# Substitutions in a minibinder against a Leptospira PilZ domain-containing protein

On this PilZ domain-containing protein from Leptospira, the binder covered a set of strands bearing hydrophobic side chains, a neighbouring helix with both acidic and basic residues, and some adjoining loops. The binder was a helical miniprotein of 83 residues that met this surface mainly through its first and third helices.

Target sequence: MRERRQSERIYSEELCKFKVIIRSSTSVFNGFIMNISDIGVAVVSTIQSEDNIIVGEVISGQIQFPDSWDKLKFDGVIARKDYVSNDDCDSLILGIKFSNRITLPPNILKLALFVGGR

Starting binder sequence: MSLNDRYRIIVKARIAILKSPRGRNVDPKIKGKAIKRLEEIAEAIKKGEVPLDDYEKQSAKEKSLRYKYTKEAPEIYLEVLNQ

Every structure and binding effect described here was predicted by computation, not measured. Each trial made substitutions in the parent sequence, meaning the best binder up to that point, and was compared with it.

## Trial 1: Ile9Val and Arg22Gln

Ile9Val with Arg22Gln was predicted to leave binding about the same. In the binder's first helix, the shorter Val9 kept target Phe32 and Val44 but lost Thr46. In a binder loop, Gln22 gave up a salt bridge to target Asp82, but also removed a positive charge beside target Arg80, so those effects may have cancelled. The parent sequence stayed.

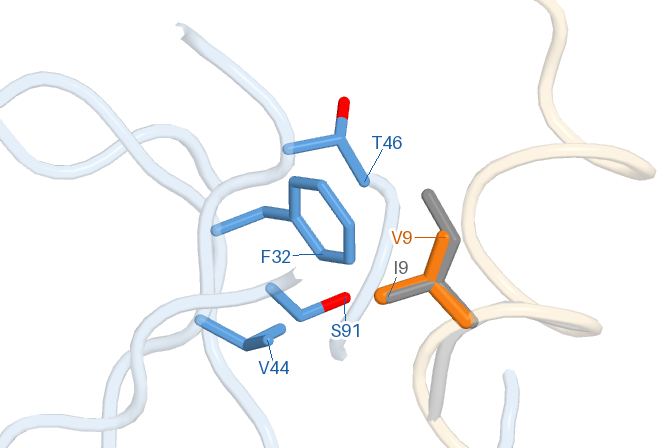
Ile9Val beside target Phe32, Val44, Thr46 and Ser91, with the old side chain gray, the new one orange and target residues blue. These views use one predicted model apiece and draw its polar contacts as dashes; only those that persist from model to model count as bonds in the text.

## Trial 2: Arg8Gln and Glu72Gln

Predicted binding hardly moved with Arg8Gln and Glu72Gln, and neither was kept. Binder position 8 lost its salt bridge to target Asp88, while position 72, in the third helix, had no lasting partner before or after. The bridge was probably worth little, as is common where water competes for charged groups.

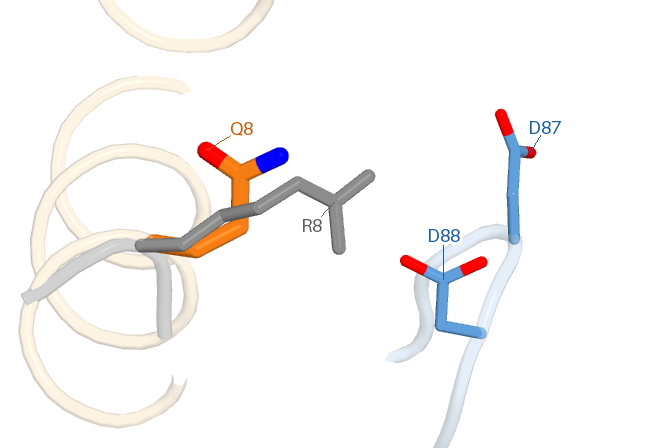
Arg8Gln with target Asp87 and Asp88.

## Trial 3: Tyr7Asp and Leu78Val

Together, Tyr7Asp and Leu78Val were predicted to diminish binding and were dropped. Binder Tyr7 had rested against target Glu13, whereas Asp7 only grazed Glu13 and Cys16. Binder Val78 still met target Tyr11, as leucine had. Trading a broad ring for a negative charge near a glutamate was a plausible cost.

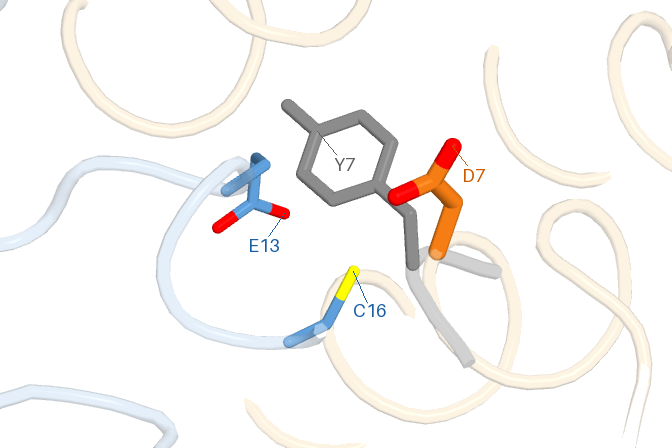
Tyr7Asp with target Glu13 and Cys16.

## Trial 4: Ile10Val and Arg22Lys

Ile10Val and Arg22Lys diminished predicted binding, so the parent sequence stood. Binder Val10 held target Phe32 and Met34 but no longer reached Cys16, and binder Ala13 parted from target Ile93. Lys22 preserved arginine's bridge to target Asp82 and stayed near Arg80 without lying against it. Looser packing at either site may have been responsible.

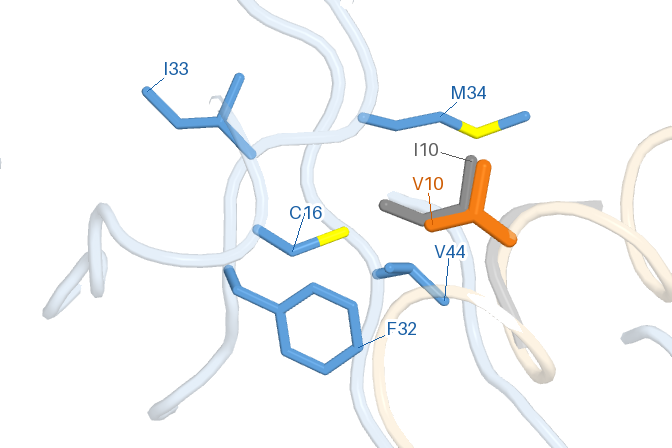
Ile10Val among target Cys16, Phe32, Ile33, Met34 and Val44.

## Trial 5: Tyr7Phe and Leu52Lys

No clear change in binding was predicted for Tyr7Phe with Leu52Lys, and neither was carried forward. Binder Phe7 still lay against target Glu13, suggesting that the hydroxyl was dispensable, while loop residue Lys52 lost leucine's contact with Glu13. That glutamate switched its salt bridge from binder Arg66 to Arg14. Binder Asp53 met target Lys17 but also approached the like charge of Glu14.

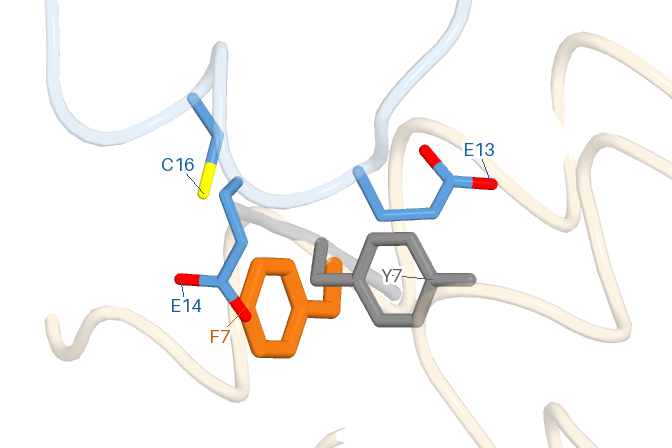
Tyr7Phe with target Glu13, Glu14 and Cys16.

## Trial 6: Arg66Gln and Thr70Asn

The third-helix substitutions Arg66Gln and Thr70Asn were predicted to diminish binding. Binder Arg66 had formed salt bridges with target Glu13 and Glu14. Neutral Gln66 merely brushed Glu13, and Asn70 lost threonine's contact with it. The binder shifted, bringing its Met1 against target Thr46, perhaps because a charged anchor had gone. Both were discarded.

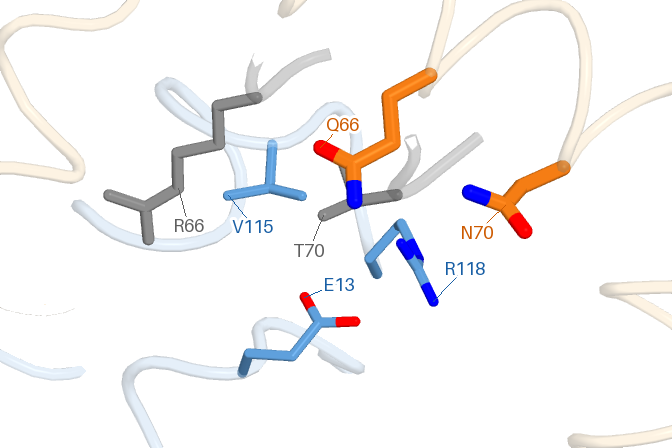
Arg66Gln and Thr70Asn with target Glu13, Val115 and Arg118, the old binder superimposed on the new pose.

## Trial 7: Arg6Trp and Tyr7Ala

With Arg6Trp and Tyr7Ala, predicted binding diminished sharply, and the pair was rejected. Binder Arg6 had hydrogen-bonded to the backbone of target Cys16 and lain along Cys16, Lys19 and Phe32. The variant could not be placed reliably, so its contacts were unknown. A rigid indole may have fitted poorly where flexible arginine had reached, while alanine removed the ring that had met target Glu13.

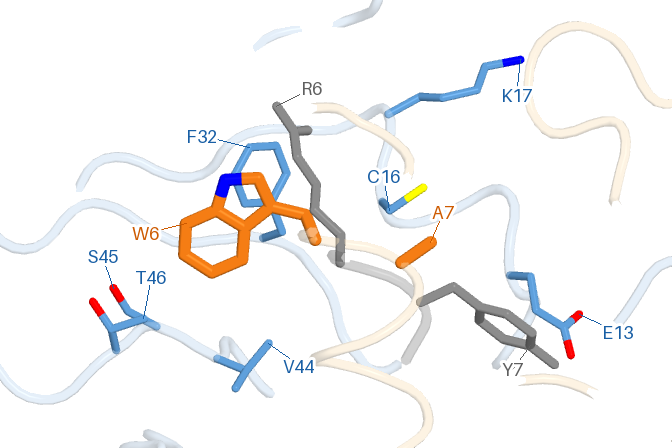
Arg6Trp and Tyr7Ala with target Glu13, Cys16, Lys17, Phe32, Val44, Ser45 and Thr46.

## Trial 8: Leu3Phe and Ile10Val

Leu3Phe with Ile10Val was predicted to boost binding, and both entered the parent sequence. Early in the first helix, binder Leu3 had touched only target Lys17; the larger phenylalanine spread across Glu13, Glu14, Cys16 and Lys17. Even charged residues offer carbon surfaces on which a ring can lie. Binder Asp54 also gained a salt bridge to target Lys17, and binder Arg66 settled against target Glu13.

Val10 again kept target Phe32 and Met34 while losing Cys16. Phe3 was therefore the likelier contributor, although it was never tested alone.

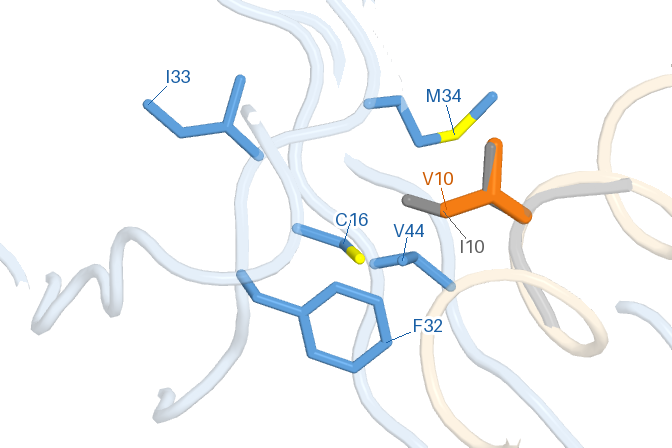
Ile10Val with target Cys16, Phe32, Ile33, Met34 and Val44.

## Trial 9: Arg6Asn and Ala16Ser

Binding was predicted to diminish with Arg6Asn and Ala16Ser, which were set aside. Binder Asn6 still touched target Cys16 and Phe32 but lost Lys19 and the backbone hydrogen bond, probably for lack of reach. Binder Ser16 met target Val84 just as alanine had. Among other rearrangements, the bridge from binder Asp54 to target Lys17 disappeared.

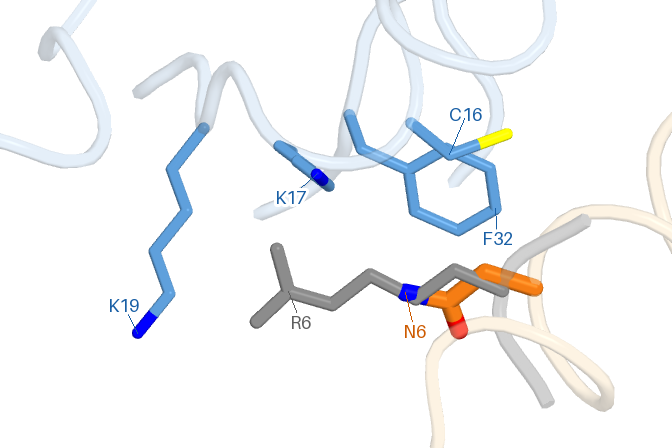
Arg6Asn with target Cys16, Lys17, Lys19 and Phe32.

## Trial 10: Arg66His and Leu78Lys

Arg66His and Leu78Lys were expected to diminish binding and were not kept. Histidine, shorter and mostly neutral, formed neither of arginine's bridges to target Glu13 and Glu14, which may explain the result. Binder Lys78 maintained contact with target Tyr11. Elsewhere, binder Phe3, Asp54 and Tyr55 lost their respective links to target Glu14, Lys17 and Phe114.

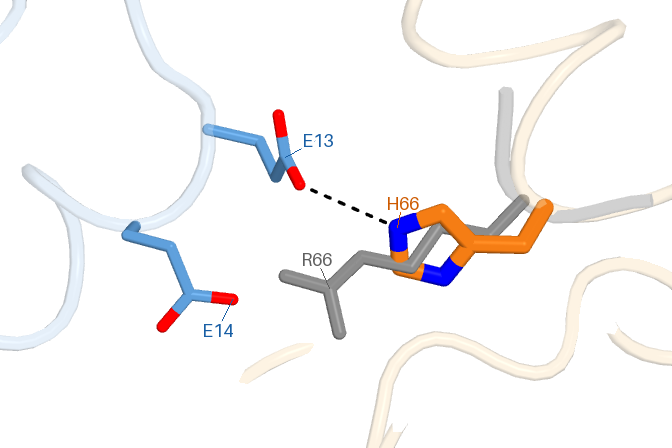
Arg66His with target Glu13 and Glu14.

## Trial 11: Phe3Leu and Tyr55Phe

Combining Phe3Leu with Tyr55Phe greatly diminished modelled binding, leaving the parent sequence in place. Back as leucine, binder position 3 reached only target Lys17, and binder Asp54 lost its bridge to that lysine. In the binder loop, Phe55 did not maintain tyrosine's contact with target Phe114. The result fitted a role for the ring at position 3, though the missing hydroxyl at 55 could also have mattered.

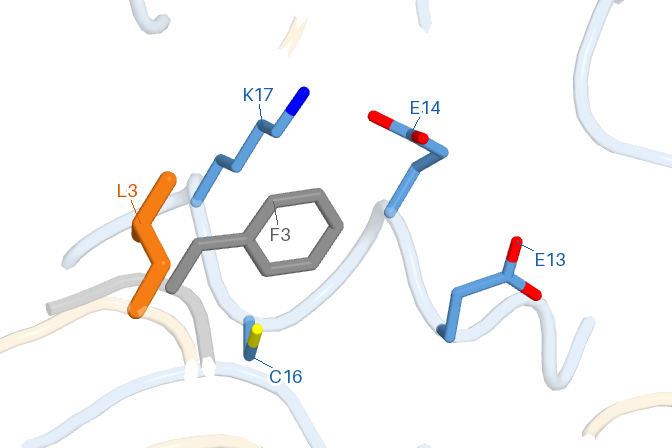
Phe3Leu with target Glu13, Glu14, Cys16 and Lys17.

## Trial 12: Arg6Leu and Arg66Tyr

Arg6Leu and Arg66Tyr were predicted to diminish binding severely and were dropped. No dependable arrangement of the complex emerged. Leucine's side chain could not donate a hydrogen bond to the backbone of target Cys16, and tyrosine offered no positive charge to target Glu13 and Glu14. Both helices may thus have lost an anchor at once.

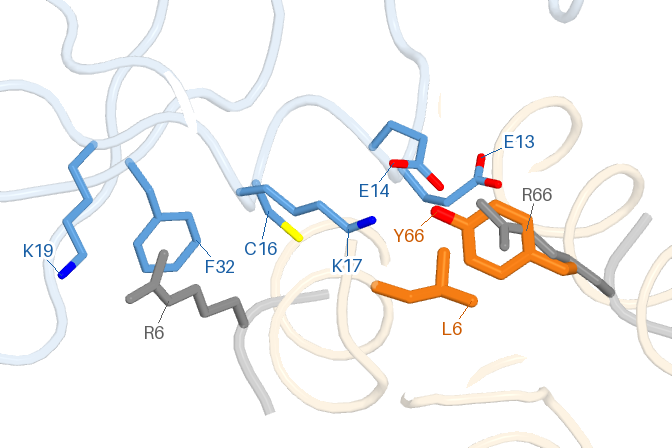
Arg6Leu and Arg66Tyr with target Glu13, Glu14, Cys16, Lys17, Lys19 and Phe32, the variant superimposed on the earlier design's pose.

## Trial 13: Ile9Val and Lys71Thr

After Ile9Val and Lys71Thr, computed binding was essentially unchanged, and the parent sequence stayed. Binder Val9 kept target Phe32 and Val44, this time adding Thr46. Binder Thr71 gave up lysine's contacts with target Phe114 and Val115 and only skimmed Arg118. As in trial 1, position 9 appeared to accept either branched hydrophobic residue.

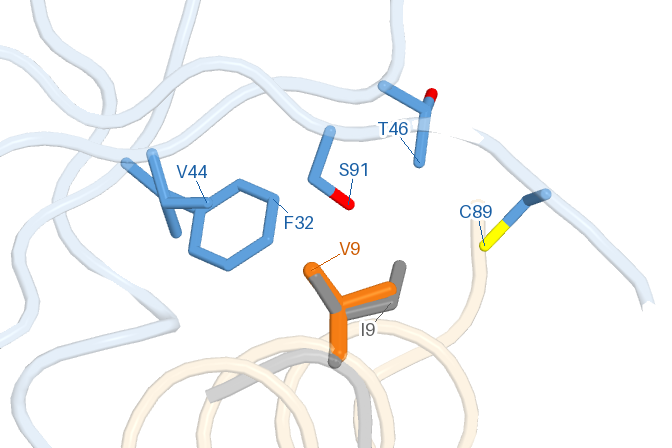
Ile9Val with target Phe32, Val44, Thr46, Cys89 and Ser91.

## Trial 14: Phe3Asp and Ala13Lys

For Phe3Asp with Ala13Lys, the prediction was greatly diminished binding, and neither was retained. The binder's placement was too uncertain to read contacts. Its small Ala13 had nestled against target Met34 and Ile93, a hydrophobic spot likely to resist a long, charged lysine. Asp3 meanwhile replaced a ring with an acid that target Glu13 and Glu14 could repel.

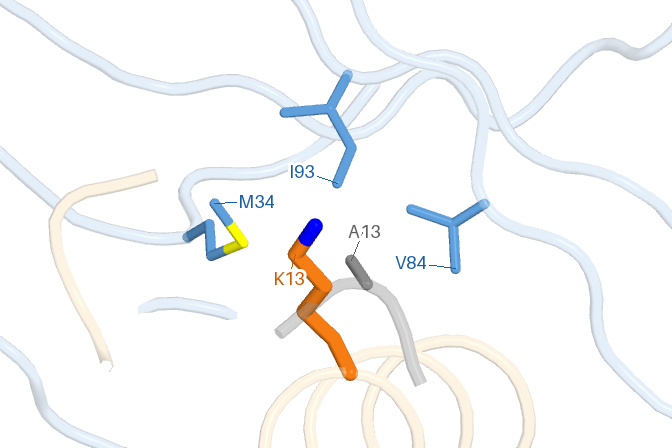
Ala13Lys with target Met34, Val84 and Ile93.

## Trial 15: Ala13Val and Arg66Phe

Ala13Val and Arg66Phe were predicted to diminish binding steeply and were rejected. Again there was no trustworthy model of the complex. Phenylalanine could not replace the salt bridges to target Glu13 and Glu14. Valine, although hydrophobic, may have crowded target Met34 and Ile93, and it generally favors helices less than alanine does.

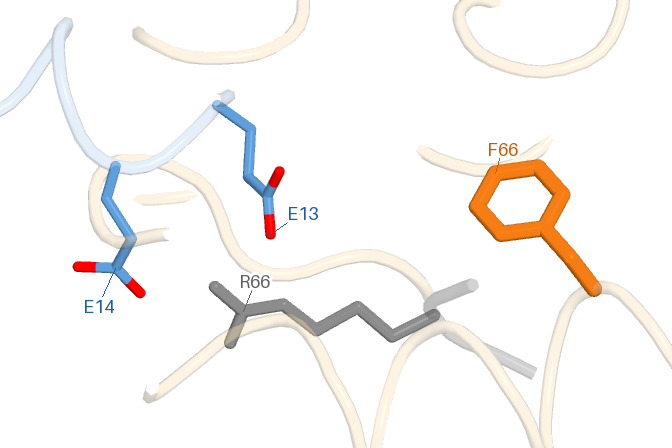
Arg66Phe with target Glu13 and Glu14, the variant superimposed on the earlier design's pose.

## Trial 16: Arg14Glu and Tyr55Phe

Pairing Arg14Glu with Tyr55Phe diminished predicted binding, so both were left behind. Binder Arg14 had hydrogen-bonded to the backbone of target Tyr11; glutamate, unable to donate such a bond, only brushed Tyr11 and Met34. Binder Phe55 once more lost target Phe114, and binder Asp54 lost its bridge to target Lys17. Either substitution could have carried the cost.

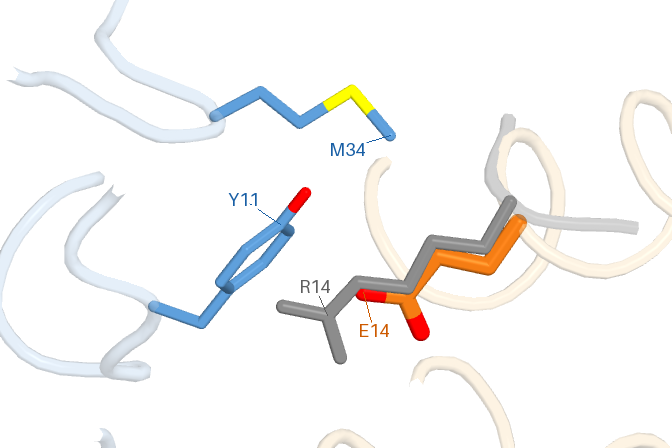
Arg14Glu with target Tyr11 and Met34.

## Trial 17: Phe3Tyr and Glu75Met

Phe3Tyr and Glu75Met were predicted to diminish binding and were not adopted. Binder Tyr3 contacted only target Lys17, which lost its bridge to binder Asp54 and now lay near the positive binder Arg66. Met75 lost only glutamate's glancing contact with target Val115. The added hydroxyl may have kept the ring from seating as phenylalanine had.

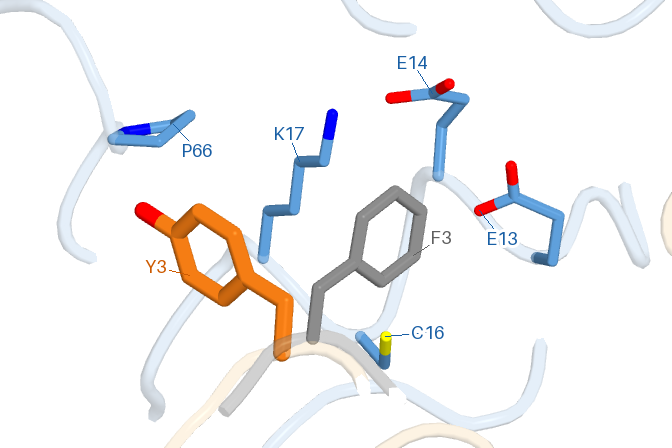
Phe3Tyr with target Glu13, Glu14, Cys16, Lys17 and Pro66.

## Trial 18: Ala16Ser and Pro74Asn

Ala16Ser together with Pro74Asn boosted predicted binding, and both joined the parent sequence. The contacts did not explain why: binder Ser16 still met target Val84, Asn74 only grazed target Tyr11 where proline had lacked a partner, and binder Lys71 lost target Val115. Proline interrupts helical hydrogen bonding, so replacing it may have steadied the third helix, but no trial isolated that effect.

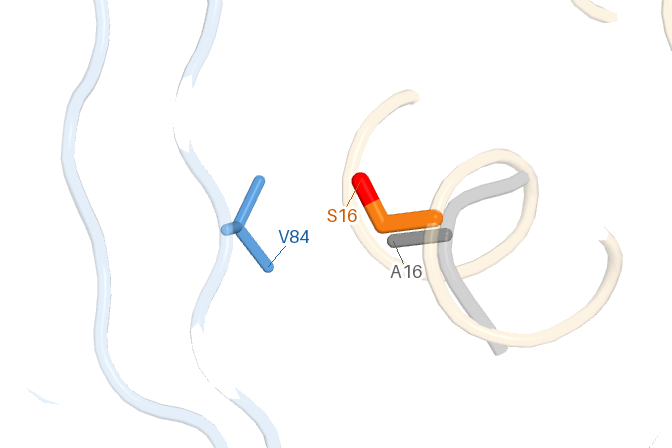
Ala16Ser with target Val84.

## Trial 19: Asp54Glu and Tyr77Arg

With Asp54Glu and Tyr77Arg, binding was predicted to diminish greatly, and the parent sequence stood. Despite keeping its charge, the longer binder Glu54 lost the salt bridge and only skimmed target Lys17, suggesting that this loop needed a precise geometry. Binder Arg77 lay against target Tyr11 more fully than tyrosine had, a reminder that an added contact need not signal a better design.

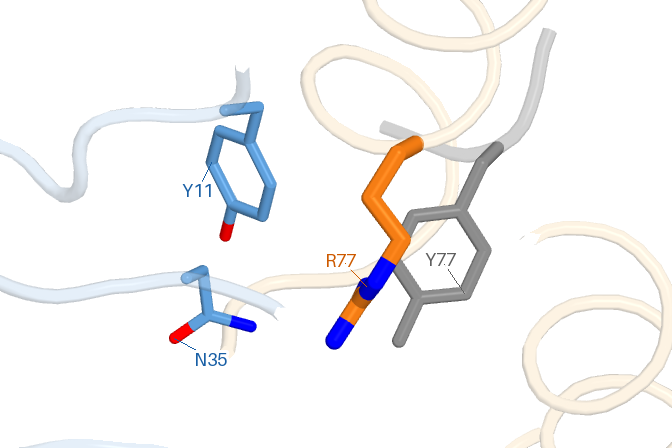
Tyr77Arg with target Tyr11 and Asn35.

## The final design

The best design came from trial 18 and carried Leu3Phe, Ile10Val, Ala16Ser and Pro74Asn. Together they were predicted to boost binding greatly over the start, with a confidently modelled interface.

Final binder sequence: MSFNDRYRIVVKARISILKSPRGRNVDPKIKGKAIKRLEEIAEAIKKGEVPLDDYEKQSAKEKSLRYKYTKEANEIYLEVLNQ

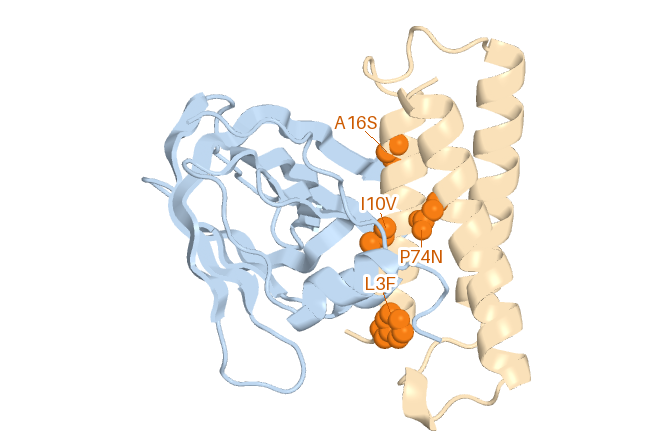
The whole final complex, with the target pale blue, the binder pale orange and the side chains that differ from the start as orange spheres.

## What this target wants from a binder

Because substitutions came in pairs, preferences at single positions remained inferences. Against the target's helix, the predictions favored phenylalanine at binder position 3, an aromatic ring at 7, and arginine at 6 to reach the backbone of target Cys16. They also favored well-placed opposite charges: binder Arg66 for target Glu13 and Glu14, and binder Asp54 for target Lys17.

Over the target's strands, the predictions favored compact hydrophobic side chains. The binder used isoleucine or valine at 9 and 10 around target Phe32, Ala13 against target Met34 and Ile93, and Ile17, never varied, against Ile93. The best design also kept Arg14 and Tyr55, and had serine at 16 and asparagine in place of proline at 74. Binder positions 8, 71 and 72 appeared more forgiving.

The predictions disfavored variants that replaced binder Arg6 or Arg66, enlarged Ala13, put acids at 3, 7 or 14, or introduced arginine at 77. Even the seemingly conservative Phe3Tyr, Asp54Glu and Tyr55Phe appeared only in designs with diminished predicted binding, so shape and reach seemed to matter as much as chemical class.